Fitting an antibody to the exposed strands of an archaeal protein

Exposed beta strands pose a mixed chemical problem. Their backbone groups need hydrogen-bond partners, their hydrophobic side chains favor cover from water, and the charges among them are costly to bury unpaired. The target here, an archaeal DUF2283 domain-containing protein, presents all of these, and the binder is an antibody Fv. All structures and binding changes described are predictions of a computational model, not experimental observations.

Target sequence: MKIEYDSDVDAAYIYLDESPQARAEKTIELNENIIVDFDKNGKLIGIEILSASKVLRDKSTLSTKAISA

Starting antibody: VH: QVQLQQSGAELVRPGTSVKVSCKASGYSFSFHGMEWIKQRPGQGLEWIGVIYPRRGNANYNEKFRVKATLTADKSSSTAYMQLSSLTSDDSAVYFCARGDGYYWGQGTLVTVSA VL: DIVMTQAAPSVPVTPGESVSISCRSSKSLVNMFGQEALFWFLQRPGQSPQVLIYRASKRFSGVPDRFSGSGSGTAFTLRISRVEAEDVGVYYCMQDVDTVDTFGSGTRLEIK

Antibody residues carry the prefix H: for the heavy chain or L: for the light chain, and are numbered sequentially along each. Residues without a prefix belong to the target. Each mutant is built on and compared with the reference, the best design so far, which at first is the starting antibody.

The first mutant changes L:Phe33 to Trp in CDR-L1, and predicted binding is greatly weakened. The phenylalanine rests against Ile28, Leu30, Val36 and Phe38, a hydrophobic patch on the target's strands. With tryptophan, the model finds no reliable placement for the antibody. The larger ring system may not fit the space.

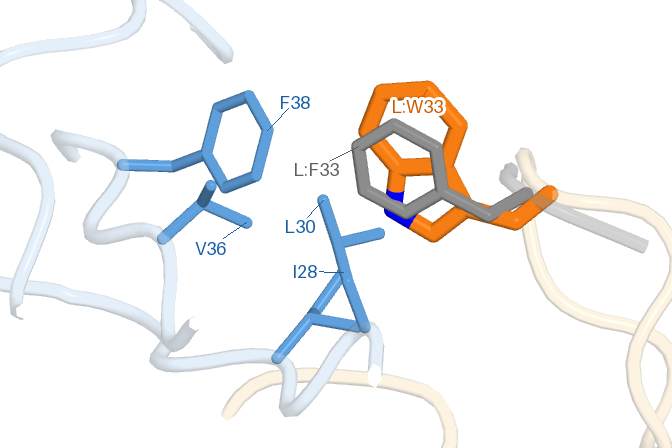
L:Phe33 to Trp, overlaid on the reference pose near Ile28, Leu30, Val36 and Phe38, with the old side chain gray, the new one orange and target residues blue. Only one of the repeated predictions is pictured each time, with dashes for its possible hydrogen bonds; some don't hold up in repeat predictions, and the text doesn't count them.

H:Asp100 to Tyr, in CDR-H3, is evaluated next, and the prediction is favorable. The aspartate only grazes Glu29, another acid. Tyrosine lies against that glutamate and hydrogen-bonds to the backbone of Thr27 and Glu29, so it plausibly removes a repulsion while engaging the strand. This mutant becomes the reference.

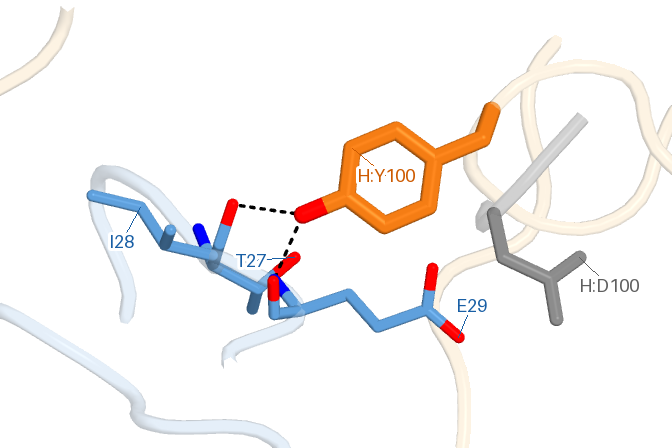
H:Asp100 to Tyr, with Thr27, Ile28 and Glu29.

When H:Tyr102 to Phe is modeled in the same loop, the complex is destabilized. The tyrosine both hydrogen-bonds to Glu29 and packs against it, whereas phenylalanine, lacking the hydroxyl, hardly reaches it. H:Tyr100 also loses its backbone bonds, although H:Ser28 gains contact with Asp6. The hydroxyl appears to help hold this loop against the strand.

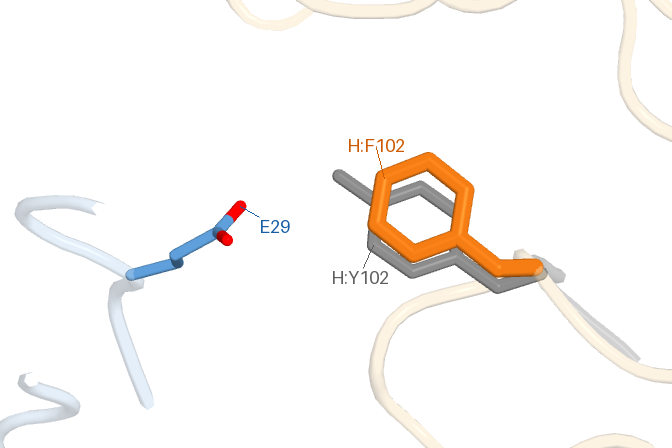
H:Tyr102 to Phe, with Glu29.

With H:Tyr102 to Thr, the modeled complex seems far more loosely bound, and its geometry is uncertain. Threonine has a hydroxyl but is probably too short to deliver it to Glu29. Taken with the phenylalanine result, this suggests that the position needs both the ring's reach and its polar tip.

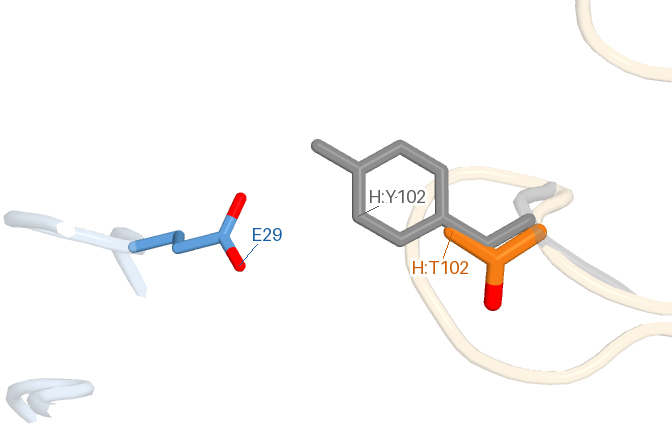
H:Tyr102 to Thr, overlaid on the reference pose near Glu29.

In this binder, L:Gln35 to His is predicted to reduce binding sharply. The CDR-L1 glutamine hydrogen-bonds to the backbone of Glu29 and Leu30, while the mutant has no dependable pose. A rigid imidazole may be unable to match the bonding geometry of a flexible amide.

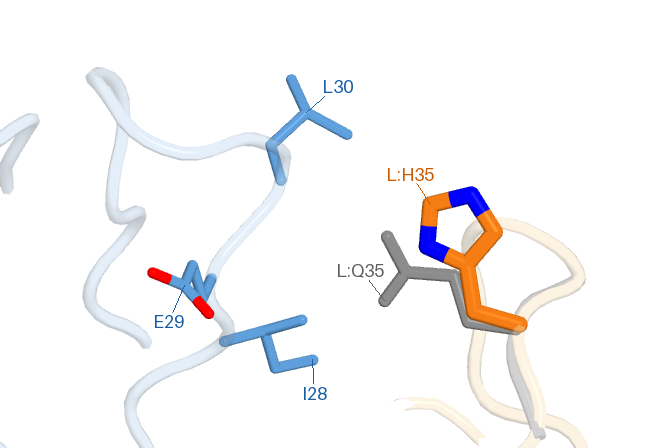
L:Gln35 to His, overlaid on the reference pose near Ile28, Glu29 and Leu30.

For H:Ser28 to Tyr, in CDR-H1, computed binding is weaker than in the reference. Serine hydrogen-bonds to Asp6 and touches Val9. Tyrosine keeps only the Val9 contact, so the added bulk apparently earns nothing to offset the lost bond.

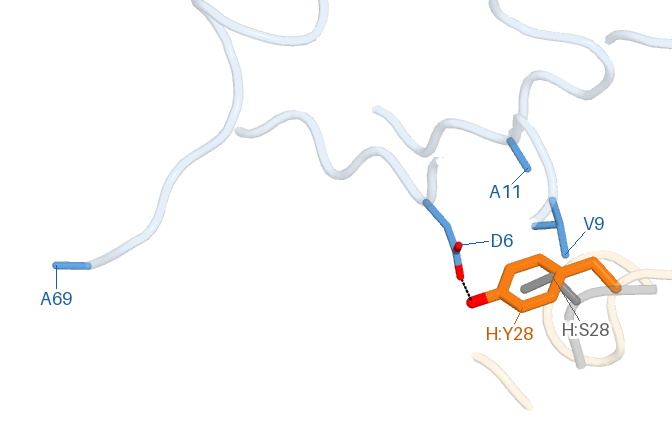
H:Ser28 to Tyr, with Asp6, Val9 and Ala11.

H:Tyr52 to Arg and L:Asp98 to Pro are evaluated together, and the prediction is strongly unfavorable. In the reference, the CDR-H2 tyrosine covers Ala24 and Thr27, and the backbone of the CDR-L3 aspartate hydrogen-bonds to Lys26. The mutant yields no trustworthy complex. Arginine brings charge to a packing site and proline constrains the backbone, so either could be responsible.

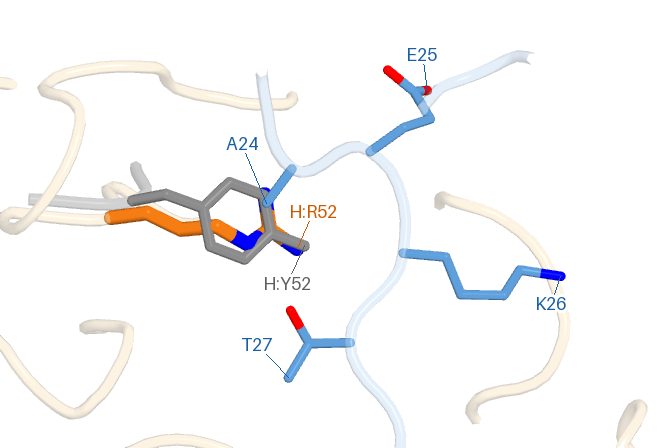
H:Tyr52 to Arg, with Ala24, Glu25, Lys26 and Thr27.

When H:Arg55 to Lys is modeled in CDR-H2, the complex is destabilized. Arginine hydrogen-bonds to Tyr13 and the backbone of Asp17 and Ile45, and packs against Tyr15, Ala22 and Ile45. Lysine instead bonds to the backbone of Pro20 and lies against the like-charged Arg23. CDR-H1 gains some packing, but H:Asn59 and H:Tyr100 lose bonds to the target backbone. Positive charge alone seems insufficient here.

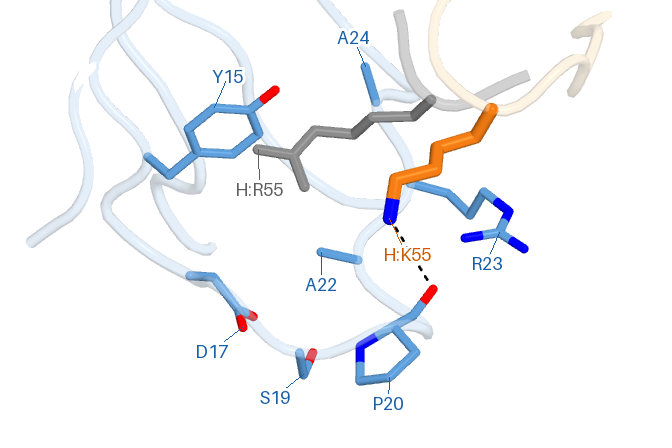
H:Arg55 to Lys, with Tyr15, Asp17, Pro20, Ala22 and Arg23.

With L:Phe33 to Pro and L:Arg55 to Val, the complex is predicted to be much more loosely bound, and no convincing pose emerges. These edits remove both the ring on the hydrophobic patch and the CDR-L2 arginine that bonds to the backbone of Glu29 and Leu30. Their separate costs cannot be read from this mutant.

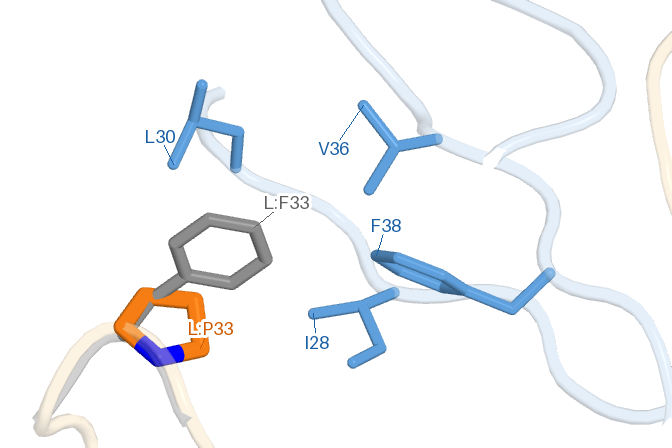
L:Phe33 to Pro, overlaid on the reference pose near Ile28, Leu30, Val36 and Phe38.

Combining H:His32 to Asn with L:Thr99 to Asn reduces predicted binding. The CDR-H1 histidine only brushes Ile35, Glu48 and Leu50, and its replacement bonds to Glu48 through its own backbone. In CDR-L3, packing against Glu25 gives way to a hydrogen bond, and H:Tyr100 gains a bond to Thr27. These contacts do not explain the decline, but new hydrogen bonds need not repay the cost of taking polar groups out of water.

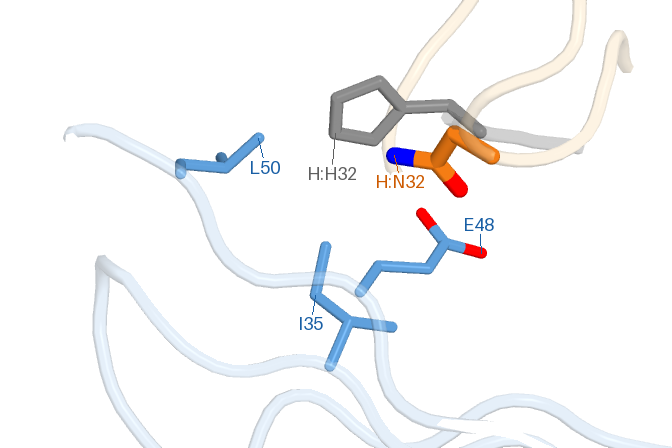
H:His32 to Asn, with Ile35, Glu48 and Leu50.

For L:Phe33 to Asp together with L:Asp98 to Tyr, computed binding is far weaker. The mutant cannot be placed with confidence, leaving the fate of the backbone bond from L:Asp98 to Lys26 unknown. A carboxylate is a poor chemical match for the hydrophobic patch that L:Phe33 covers, though the tyrosine may share the blame.

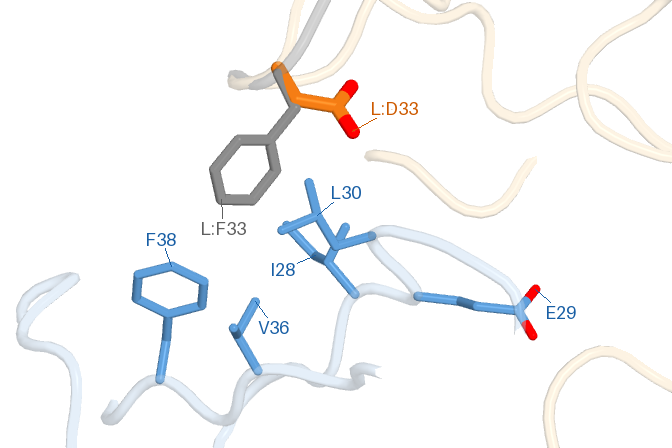
L:Phe33 to Asp, overlaid on the reference pose near Ile28, Leu30, Val36 and Phe38.

H:Arg55 to Tyr is evaluated next, and the prediction is favorable. Tyrosine gives up the arginine's bonds to the backbone of Asp17 and Ile45, but keeps the hydrogen bond to Tyr13 and packs against Tyr13, Ala22, Arg23, Ala24 and Ile45. Elsewhere, H:Tyr52 gains contact with Glu25, and L:Arg55 loses its bond to the Glu29 backbone. Unlike lysine, the neutral ring seems to fill this site without placing a charge near Arg23. This mutant becomes the reference, with H:Tyr100 retained.

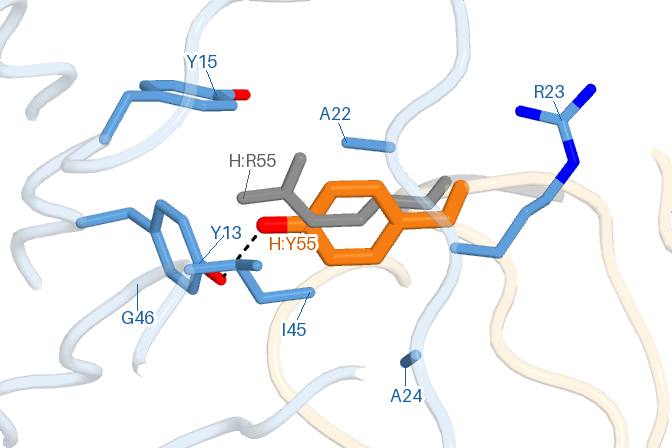
H:Arg55 to Tyr, with Tyr13, Ala22, Arg23, Ala24 and Ile45.

When H:Phe31 to His and H:Tyr55 to Leu are modeled together, the complex is severely destabilized and has no credible pose. The CDR-H1 phenylalanine ordinarily lies on Ala11, Ala12 and Tyr13. Histidine is more polar, and leucine cannot make the tyrosine's hydrogen bond to Tyr13. Both edits disturb the surroundings of that target residue, and neither can be singled out.

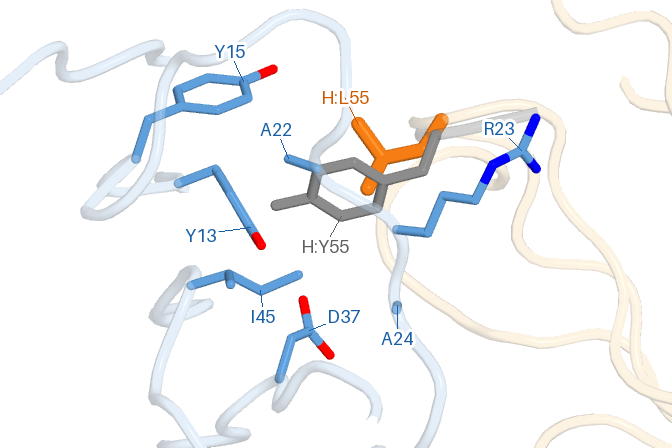
H:Tyr55 to Leu, with Tyr13, Ala22, Arg23, Ala24 and Ile45.

With H:Gly101 to Glu, the modeled complex seems about as tightly bound as before. Neither residue makes steady contact with the target, which probably explains the tolerance at this CDR-H3 position. H:Phe31 picks up contacts with Glu4 and Asp6 to no evident benefit, and the edit is not kept.

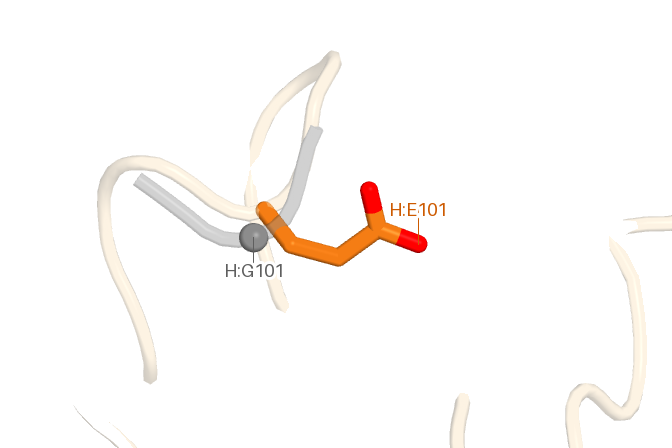
H:Gly101 to Glu, with no target residue near enough to be drawn.

In this binder, L:Thr99 to Ala does not appreciably alter predicted binding. Alanine packs against Glu25 as threonine does, suggesting that the hydroxyl is dispensable. H:Tyr100 loses packing with Ile28, and H:Tyr102 with Glu29, at little apparent cost. The reference stays as it is.

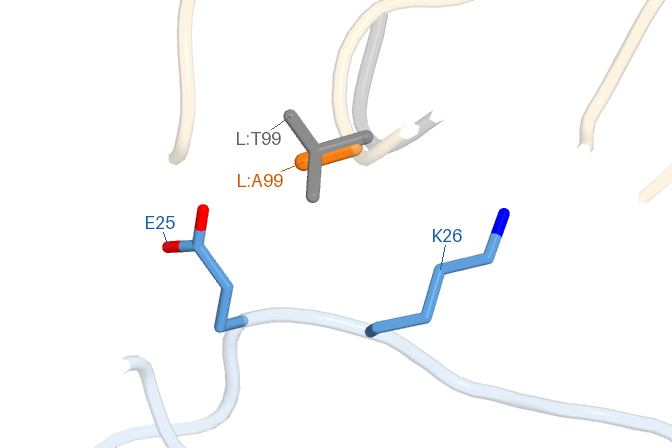
L:Thr99 to Ala, with Glu25 and Lys26.

For H:Asn57 to Gln, in CDR-H2, computed binding is greatly weakened. Both amides pack against Arg23 and bond to the backbone of Ala24. However, H:Asn59 loses its own bond to that backbone, and H:Tyr100 loses contact with Ile28. The extra methylene may displace its neighbors, although these modest changes hardly account for so large an effect.

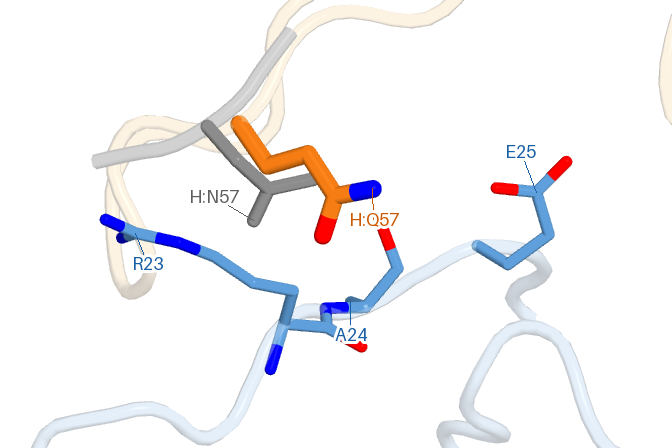
H:Asn57 to Gln, with Arg23, Ala24 and Glu25.

H:Phe29 to Leu is evaluated together with L:Thr99 to Ala, and the prediction is favorable. The CDR-H1 residue has no steady target contact before or after, and alanine preserves the packing on Glu25. The backbone of H:His32 gains a bond to Glu48, and H:Tyr100 gains one to the backbone of Ile28, while H:Ser28 loses its bond to Asp6. Since the alanine alone is neutral on the same reference, the gain probably comes from the leucine or from the pairing, perhaps through a shift in the loop. Both edits are kept.

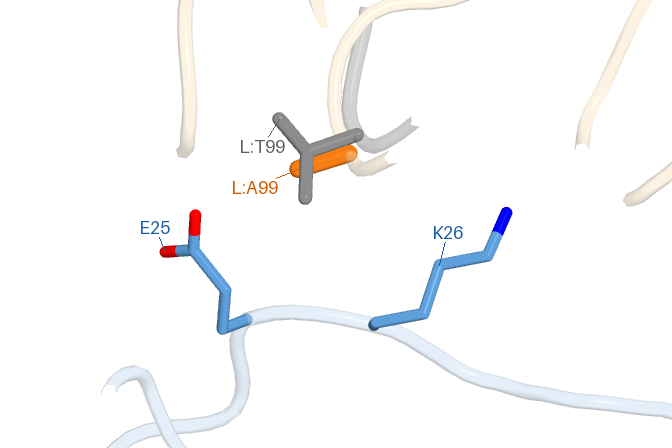
L:Thr99 to Ala, with Glu25 and Lys26.

This last mutant is the best overall, carrying H:Phe29 to Leu, H:Arg55 to Tyr, H:Asp100 to Tyr and L:Thr99 to Ala. Its interface is modeled with confidence, and it is predicted to bind far better than the starting antibody.

Final antibody: VH: QVQLQQSGAELVRPGTSVKVSCKASGYSLSFHGMEWIKQRPGQGLEWIGVIYPRYGNANYNEKFRVKATLTADKSSSTAYMQLSSLTSDDSAVYFCARGYGYYWGQGTLVTVSA VL: DIVMTQAAPSVPVTPGESVSISCRSSKSLVNMFGQEALFWFLQRPGQSPQVLIYRASKRFSGVPDRFSGSGSGTAFTLRISRVEAEDVGVYYCMQDVDAVDTFGSGTRLEIK

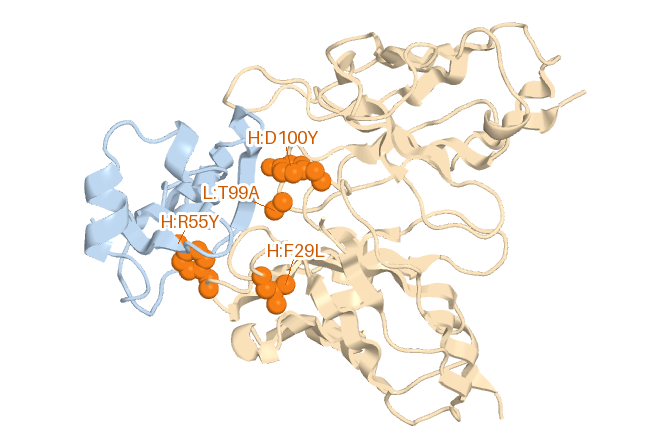
The final complex, with the target pale blue, the antibody pale orange and the side chains that differ from the start as orange spheres.

For this target, the predictions favor aromatic cover for the hydrophobic surfaces: L:Phe33 on Ile28, Leu30, Val36 and Phe38, and H:Tyr55 between Tyr13, Ala22 and Ile45. Along the stretch from Ala24 to Leu30, they favor hydrogen-bonding side chains of the proper length, namely H:Tyr100, L:Gln35 and H:Asn57 for the backbone and H:Tyr102 for the Glu29 side chain. H:Phe31, H:Tyr52 and L:Arg55 also lie in the interface, but are edited only in pairs, so their individual worth is uncertain. The salt bridges from H:Arg54 to Glu4 and from L:Asp96 to Lys26 are present at both start and finish but go untested.

Small residues suffice at H:Ser28 and L:Ala99, H:Gly101 tolerates glutamate, and H:Leu29 may help indirectly. The predictions argue against aspartate beside Glu29, lysine beside Arg23, a larger ring on the hydrophobic patch, and seemingly conservative edits that remove a bonding hydroxyl or lengthen a well-placed amide.